Interviewer: The target is a bacterial small CPxCG-related zinc finger protein: MNRIDRAFDTRPDLEREWLQDNTWCDACGEADLGMTSPYEYEQDGRIYVEGQCRRCGRQVRSEVKVENAG

The starting nanobody, numbered sequentially along its chain, is: QVQLQESGGGLVQAGSSLRLACAATGSTSRIGLMGWYRQAPGKQRGMVAIILTSGRTSYADSVKGRFTISRDNAKNTVYLQMNSLKPEDTATYYCHAASSRPSIPFYGEGYYWGQGTQVTVSS

Folding the sequences together gives this model.
Amino acid sequence: MNRIDRAFDTRPDLEREWLQDNTWCDACGEADLGMTSPYEYEQDGRIYVEGQCRRCGRQVRSEVKVENAG
Amino acid sequence: QVQLQESGGGLVQAGSSLRLACAATGSTSRIGLMGWYRQAPGKQRGMVAIILTSGRTSYADSVKGRFTISRDNAKNTVYLQMNSLKPEDTATYYCHAASSRPSIPFYGEGYYWGQGTQVTVSS
Repeated sequence: MNRIDRAFDTRPDLEREWLQDNTWCDACGEADLGMTSPYEYEQDGRIYVEGQCRRCGRQVRSEVKVENAG
Repeated sequence: QVQLQESGGGLVQAGSSLRLACAATGSTSRIGLMGWYRQAPGKQRGMVAIILTSGRTSYADSVKGRFTISRDNAKNTVYLQMNSLKPEDTATYYCHAASSRPSIPFYGEGYYWGQGTQVTVSS
């Protein structure tokens, strides 16, 4: 329910580029169209990067799941 | 899932070179970003270098001109050539990878970290 803002701009530049490019748009039915105006937040213990599809402008959201390699 | 294994760390004198390697195994077909981060005691983990599948690279200002990241996409292995090492380069170096996850309806990324390899540079 409540969102906790995260500082997307503190990520390294190529990581920000990867996150903005590596997207799925439900409206277009296509991967990797990219997003504009990325916004990072945490909700219910999950981290999301959200923006607008570069093709259609509809909302797209990616979950960033941190995995521990043992 | 992806497993990362670093190698190549050690103790060297200032001015020396080292080459780190990190091999990714498991579900590696969707890895699009690999890189190296480092952490000295009492400091936060910071980016050293990252490389995309395309070959595009980025470096921390403190290592530009001295360190070179490269990648063998066929082996899913990333390398860090560290030249002109300084005592301030002393840290645990962690391999990092990001891969896309084929989860529907929510697309996501998996971020992976290695266990770390120690680099110690004596004056």

Designer: All structures and changes in binding here are computed predictions, with no measurement to confirm them.

Interviewer: The first round is R101Y, in the binder's CDR3 loop. What does the arginine touch, and what happens?

Designer: Arg101 rests against target Lys65, putting two positive charges close together. The prediction is about level after the edit, so the starting design remains the current lead. Tyr101 makes no steady target contact, while binder Ser100 picks up target Trp18. Any relief from repulsion may be offset by the lost packing.

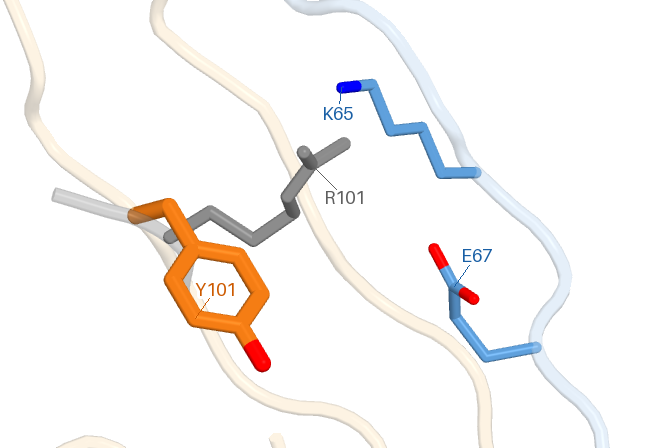
R101Y near target Lys65 and Glu67, with the old side chain gray, the new one orange and target residues blue. Only one of the repeated predictions is pictured each time, with dashes for its possible hydrogen bonds; the text follows the consensus of the predictions, so the two can differ.

Interviewer: What about G32L in CDR1, where the glycine only grazes target Trp18?

Designer: The modelled interaction gets weaker, and the edit is dropped. The variant cannot be placed reliably on the target, so crowding by the branched leucine is only a guess.

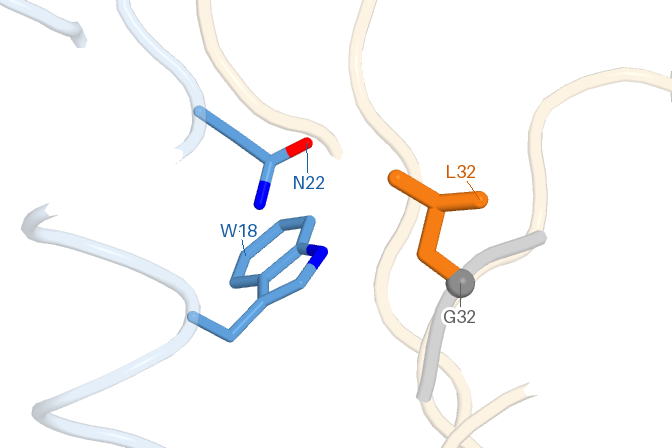
G32L beside target Trp18 and Asn22.

Interviewer: Next is R56N+Y107H+Y111A. What do those residues do?

Designer: In CDR2, Arg56 forms a salt bridge with target Glu17. In CDR3, Tyr107 brushes target Arg61, while Tyr111 hydrogen-bonds to target Glu15, packs against it and Leu19, Val64 and Val66, and pairs its backbone with Lys65 and Glu67. The combination is disfavored by the calculation and set aside. No dependable pose emerges. Removing a salt bridge and a well-packed ring could both matter, but the effects cannot be separated.

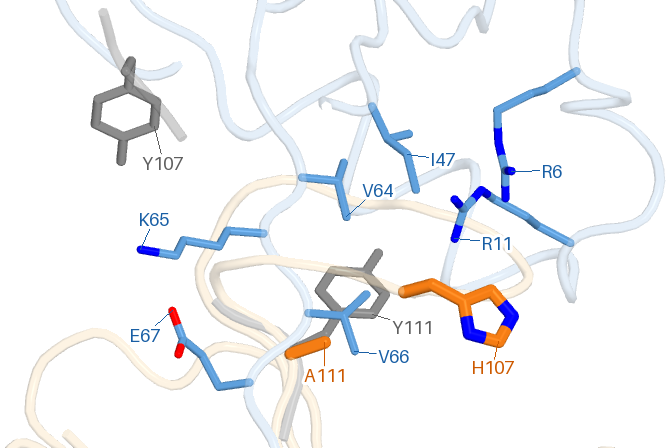
Y111A and Y107H laid onto the earlier design's pose, with target Arg11, Val64, Lys65, Val66 and Glu67.

Interviewer: And E109F, in CDR3?

Designer: Glu109 lies against target Trp18 and Leu19, with backbone hydrogen bonds to Glu63 and Lys65. The edit is predicted to boost binding greatly, and this becomes the current lead. Phe109 keeps those contacts and adds target Asn22, Ser62 and Val64. An aromatic ring probably suits this partly greasy site between helix and strand better than a carboxylate, which is costly to take out of water. Elsewhere, binder Tyr107 gains a hydrogen bond to target Asp32, and binder Tyr37 loses one to target Glu15.

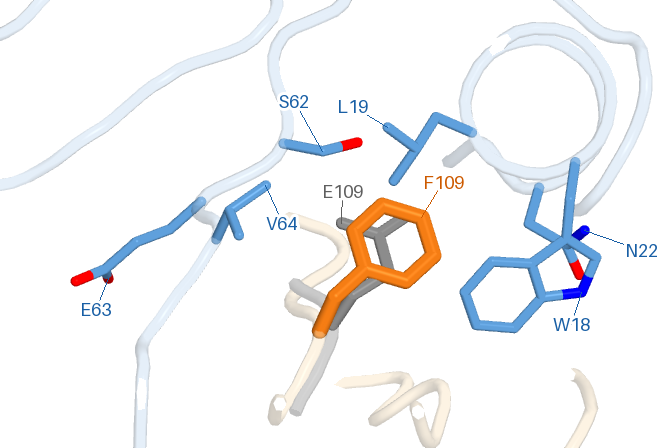
E109F among target Trp18, Leu19, Asn22, Ser62 and Val64.

Interviewer: P105G replaces a CDR3 proline that skims target Trp24 and Asp26. What follows?

Designer: The calculation sees little difference, so proline stays. Glycine skims the same residues, and small contact gains elsewhere bring no clear benefit. The loop apparently does not depend on proline's rigidity here.

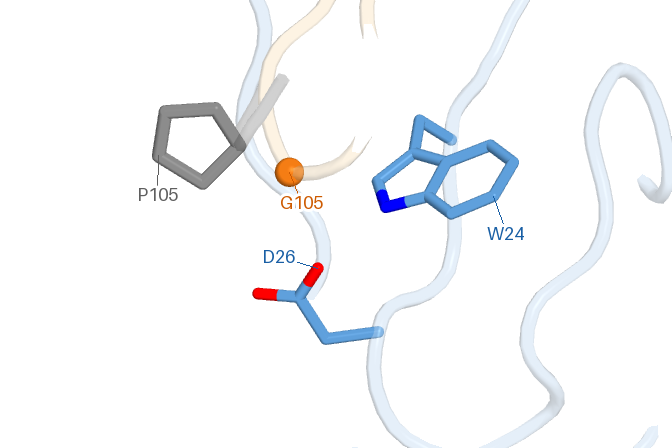
P105G near target Trp24 and Asp26.

Interviewer: How does S99A+Y107R fare in the same loop?

Designer: Ser99 hardly reaches target Trp18. Tyr107 now lies along target Asn22, Thr23 and Trp24, hydrogen-bonds to Asp32 and pairs its backbone with Glu63. Predicted binding is essentially unchanged, and neither edit is kept. Ala99 stays peripheral. Arg107 retains target Trp24 and the backbone bond, exchanging the other contacts for a salt bridge with Asp26, plausibly an even trade.

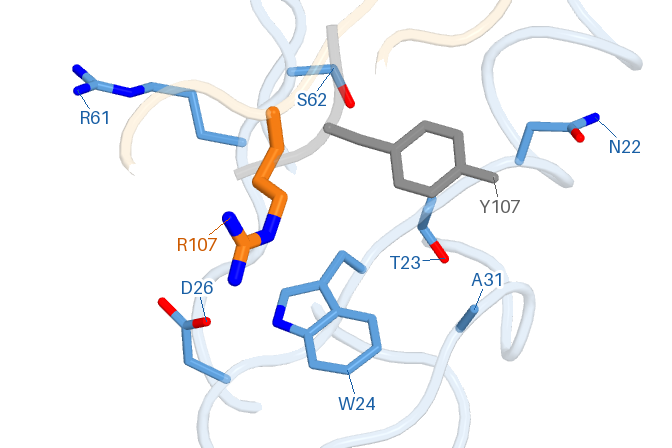
Y107R with target Asn22, Thr23, Trp24 and Asp26.

Interviewer: Then comes G32L+Y107G+Y111G.

Designer: Gly32 sits at the edge of target Trp18, Tyr107 covers the target's Trp24 loop, and Tyr111 spans target Glu15, Val64 and Val66. This variant comes out far behind in the prediction and is discarded. Its pose is uncertain. Stripping off both rings probably sacrifices packing and loosens CDR3, though G32L is also disfavored alone.

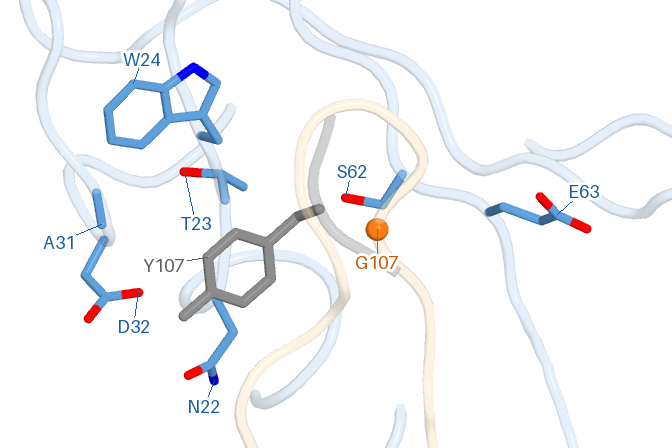
Y107G with target Asn22, Thr23, Trp24, Asp32 and Glu63.

Interviewer: What about P102F+Y107R?

Designer: Pro102, in CDR3, has no lasting target contact, and Tyr107 still occupies target Asn22, Thr23 and Trp24. The modelled interaction gets stronger, so both edits enter the current lead. Phe102 takes over that patch, while Arg107 bridges to target Asp26 and still touches Trp24. Binder Phe106 also gains target Lys65. Since Y107R brings no gain alongside S99A, the pair may work by filling the surface that tyrosine vacates, although P102F is not tested alone.

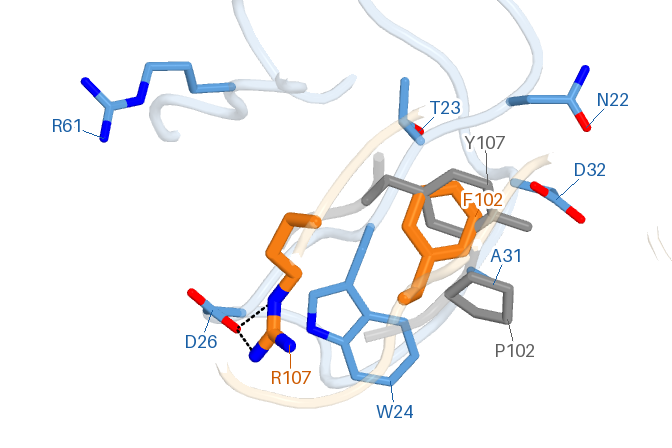
P102F and Y107R beside target Asn22, Thr23, Trp24 and Asp26.

Interviewer: The next round is S58Q+S100K+G110I. Where do they sit?

Designer: Ser58 in CDR2 touches target Leu14. In CDR3, Ser100 has glancing contact with target Trp18 and Asn22, as does Gly110 with target Lys65 and Glu67. The set is favored by the calculation, and all three are carried forward. Gln58 packs along target Pro12, Asp13 and Leu14, hydrogen-bonding to the backbone of the latter two. Lys100 hydrogen-bonds to target Asn22 and forms a salt bridge with Asp32, and Ile110 meets target Glu67. Longer side chains seem to close gaps, but no single edit can claim the gain.

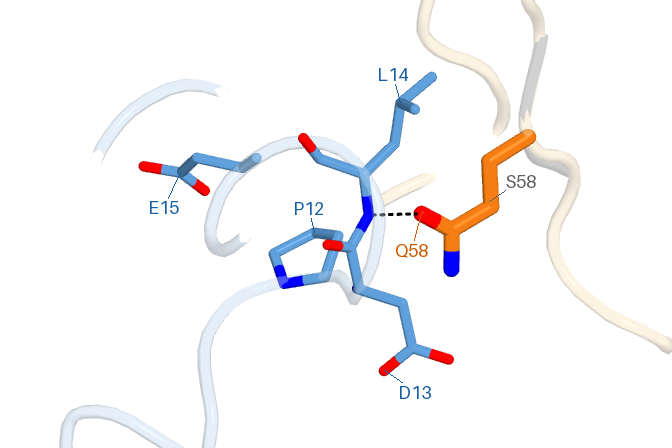
S58Q alongside target Pro12, Asp13, Leu14 and Glu15.

Interviewer: T57V changes a CDR2 threonine that just brushes target Leu14. Does it matter?

Designer: Hardly at all in the prediction, so threonine remains. Valine is similar in size and equally marginal, suggesting that the hydroxyl contributes little to the interface.

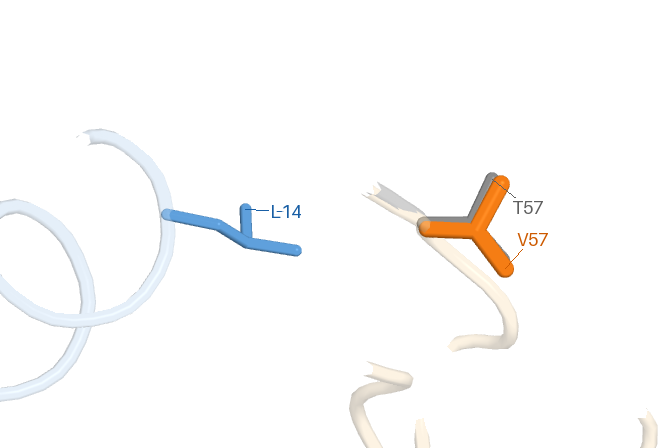
T57V near target Leu14.

Interviewer: What happens with L52F+G108H+Y111R?

Designer: Leu52 in CDR2 contacts target Leu14 and Trp18, Gly108 in CDR3 grazes target Ser62 and Glu63, and Tyr111 holds target Glu15, Val64 and Val66. The edits are predicted to diminish binding sharply and are dropped. Phe52 loses target Leu14, while His108 hydrogen-bonds to target Glu63. Arg111 forms a salt bridge with target Glu15, but loses Val66 and approaches the positive Arg11. Lost packing and repulsion may outweigh the new polar contacts, with the blame uncertain.

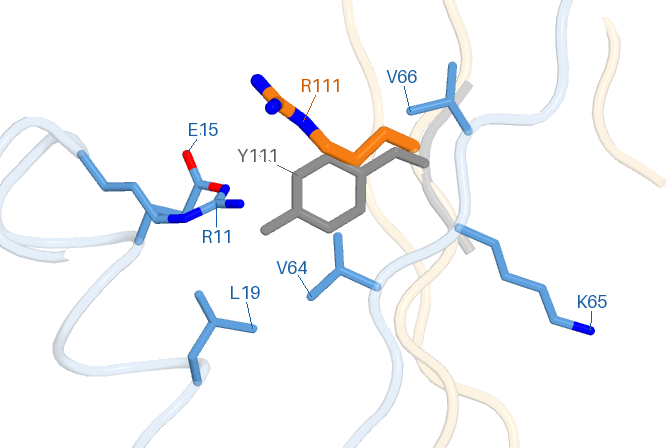
Y111R among target Arg11, Glu15, Val64 and Val66.

Interviewer: And G108M+Y112P, both in CDR3?

Designer: Gly108 has only those light contacts, and Tyr112 leans on target Glu67. The modelled interaction gets much weaker, leaving the current lead in place. Met108 takes up target Trp18, Leu19 and Val64 and backbone bonds to Glu63 and Lys65, much like binder Phe109. Pro112 touches target Glu67 and Asn68, while binder Phe102 loses target Asn22 and Thr23. The loop may have slipped along the target strand, and proline could also strain the backbone.

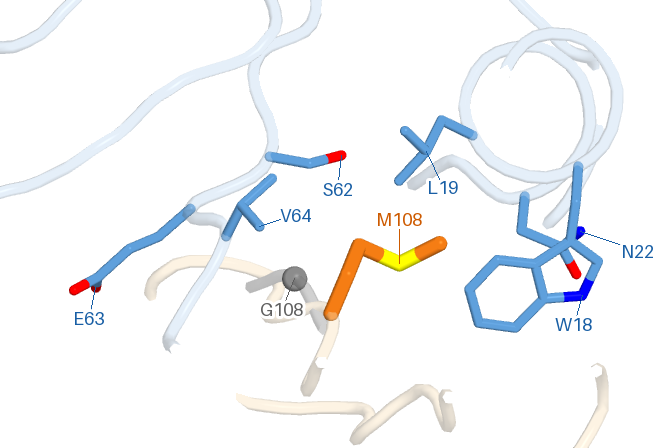
G108M with target Trp18, Leu19, Glu63 and Val64.

Interviewer: F102M replaces the ring lying on target Asn22, Thr23 and Trp24. How does it compare?

Designer: The two come out roughly even in the prediction, and phenylalanine is retained. Met102 contacts only target Thr23, so the contacts do not explain the tie. A sizeable nonpolar side chain may be enough.

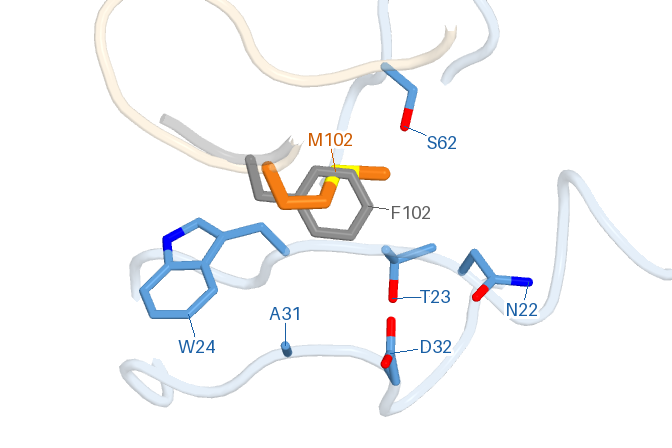
F102M near target Asn22, Thr23 and Trp24.

Interviewer: What does G32S do to that CDR1 position at the fringe of target Trp18?

Designer: Computed binding stays about the same, so glycine is kept. Ser32 touches and hydrogen-bonds to target Trp18, perhaps merely replacing a bond to water. The position seems to accept a small side chain more readily than leucine.

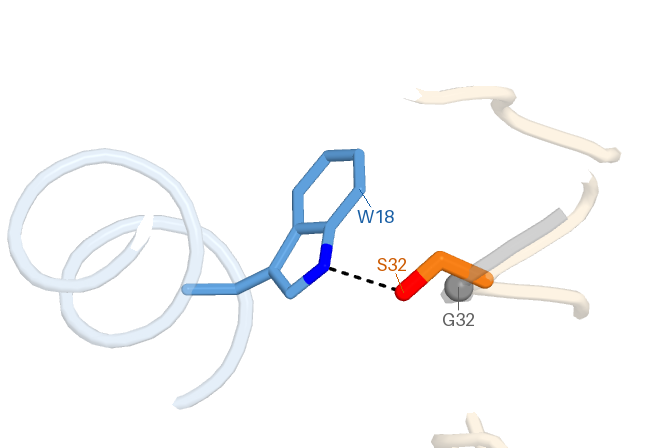
G32S beside target Trp18.

Interviewer: How about F106L+R107H?

Designer: Phe106 in CDR3 lies across target Glu63 and Lys65, and Arg107 engages target Trp24 and Asp26. The pair comes out behind in the prediction and is not adopted. Leu106 scarcely reaches the target. His107 settles on target Asn22, Thr23 and Trp24 without the salt bridge, and binder Phe102 loses the first two. Reduced packing, lost charge and competition for that patch could each contribute.

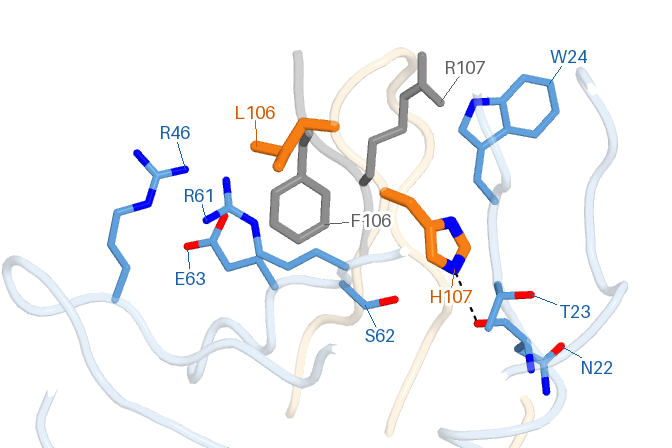
F106L and R107H with target Asn22, Thr23, Trp24, Arg46 and Glu63.

Interviewer: R107D alone reverses the charge next to target Trp24 and Asp26. What is the result?

Designer: The calculation disfavors it, and arginine stays. Asp107 keeps only the backbone bond to target Glu63, and binder Phe102 loses its whole patch. A short, negative side chain probably cannot cover the tryptophan and is poorly matched to this acidic loop.

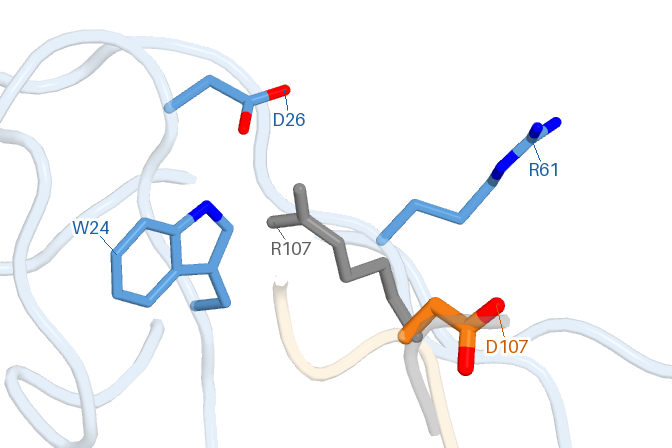
R107D near target Trp24, Asp26 and Arg61.

Interviewer: What about I50L+F109G?

Designer: Ile50 in CDR2 touches target Leu14 and Glu15, while Phe109 nestles among target Trp18, Leu19, Asn22 and Ser62. Predicted binding diminishes greatly, and both edits are rejected. Leu50 shifts to target Pro12 and Leu14. Gly109 keeps its backbone bonds but loses all the packing. Removing the ring is the likelier cause, given E109F alone, though I50L may contribute.

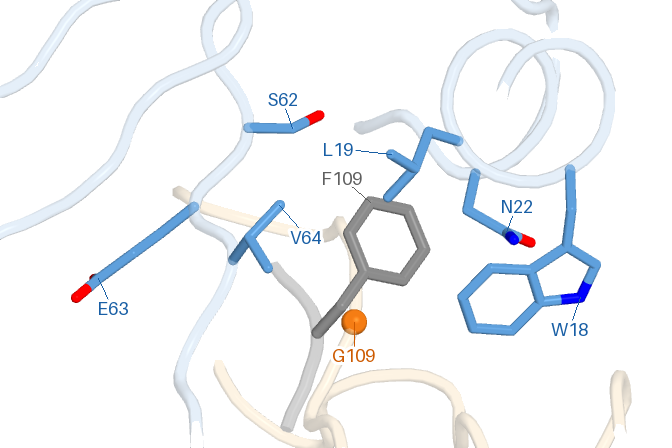
F109G among target Trp18, Leu19, Asn22 and Ser62.

Interviewer: Which design is best overall?

Designer: It carries S58Q+S100K+P102F+Y107R+E109F+G110I and comes out far ahead of the start in the prediction, with a confidently modelled interface. Its sequence is: QVQLQESGGGLVQAGSSLRLACAATGSTSRIGLMGWYRQAPGKQRGMVAIILTSGRTQYADSVKGRFTISRDNAKNTVYLQMNSLKPEDTATYYCHAASKRFSIPFRGFIYYWGQGTQVTVSS

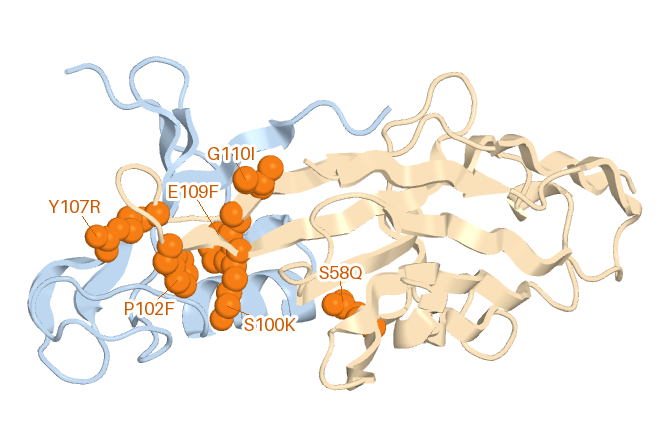
The final complex, with the target pale blue, the binder pale orange and side chains that differ from the start as orange spheres.

Interviewer: What does this target want from a binder?

Designer: The predictions favor a CDR3 whose backbone, at positions 107, 109 and 111, pairs with target Glu63, Lys65 and Glu67. The clearest side-chain preference is phenylalanine at 109, against target Trp18 and Leu19. Tyrosine at 111 also looks important, although it is only replaced in combinations.

Around that core, they favor a sizeable nonpolar residue at 102 together with positive Arg107 and Lys100, which face target Asp26 and Asp32. Binder Leu33, Ile50 and Leu52 provide nonpolar cover for the target helix, Arg56 pairs with its Glu17, and Gln58 reaches its backbone.

They disfavor leucine at 32, aspartate at 107, and combinations that remove the rings at 109 or 111 or enlarge Gly108. An added hydrogen bond or salt bridge is not enough by itself, and the predicted gains come where new contacts join a largely preserved core.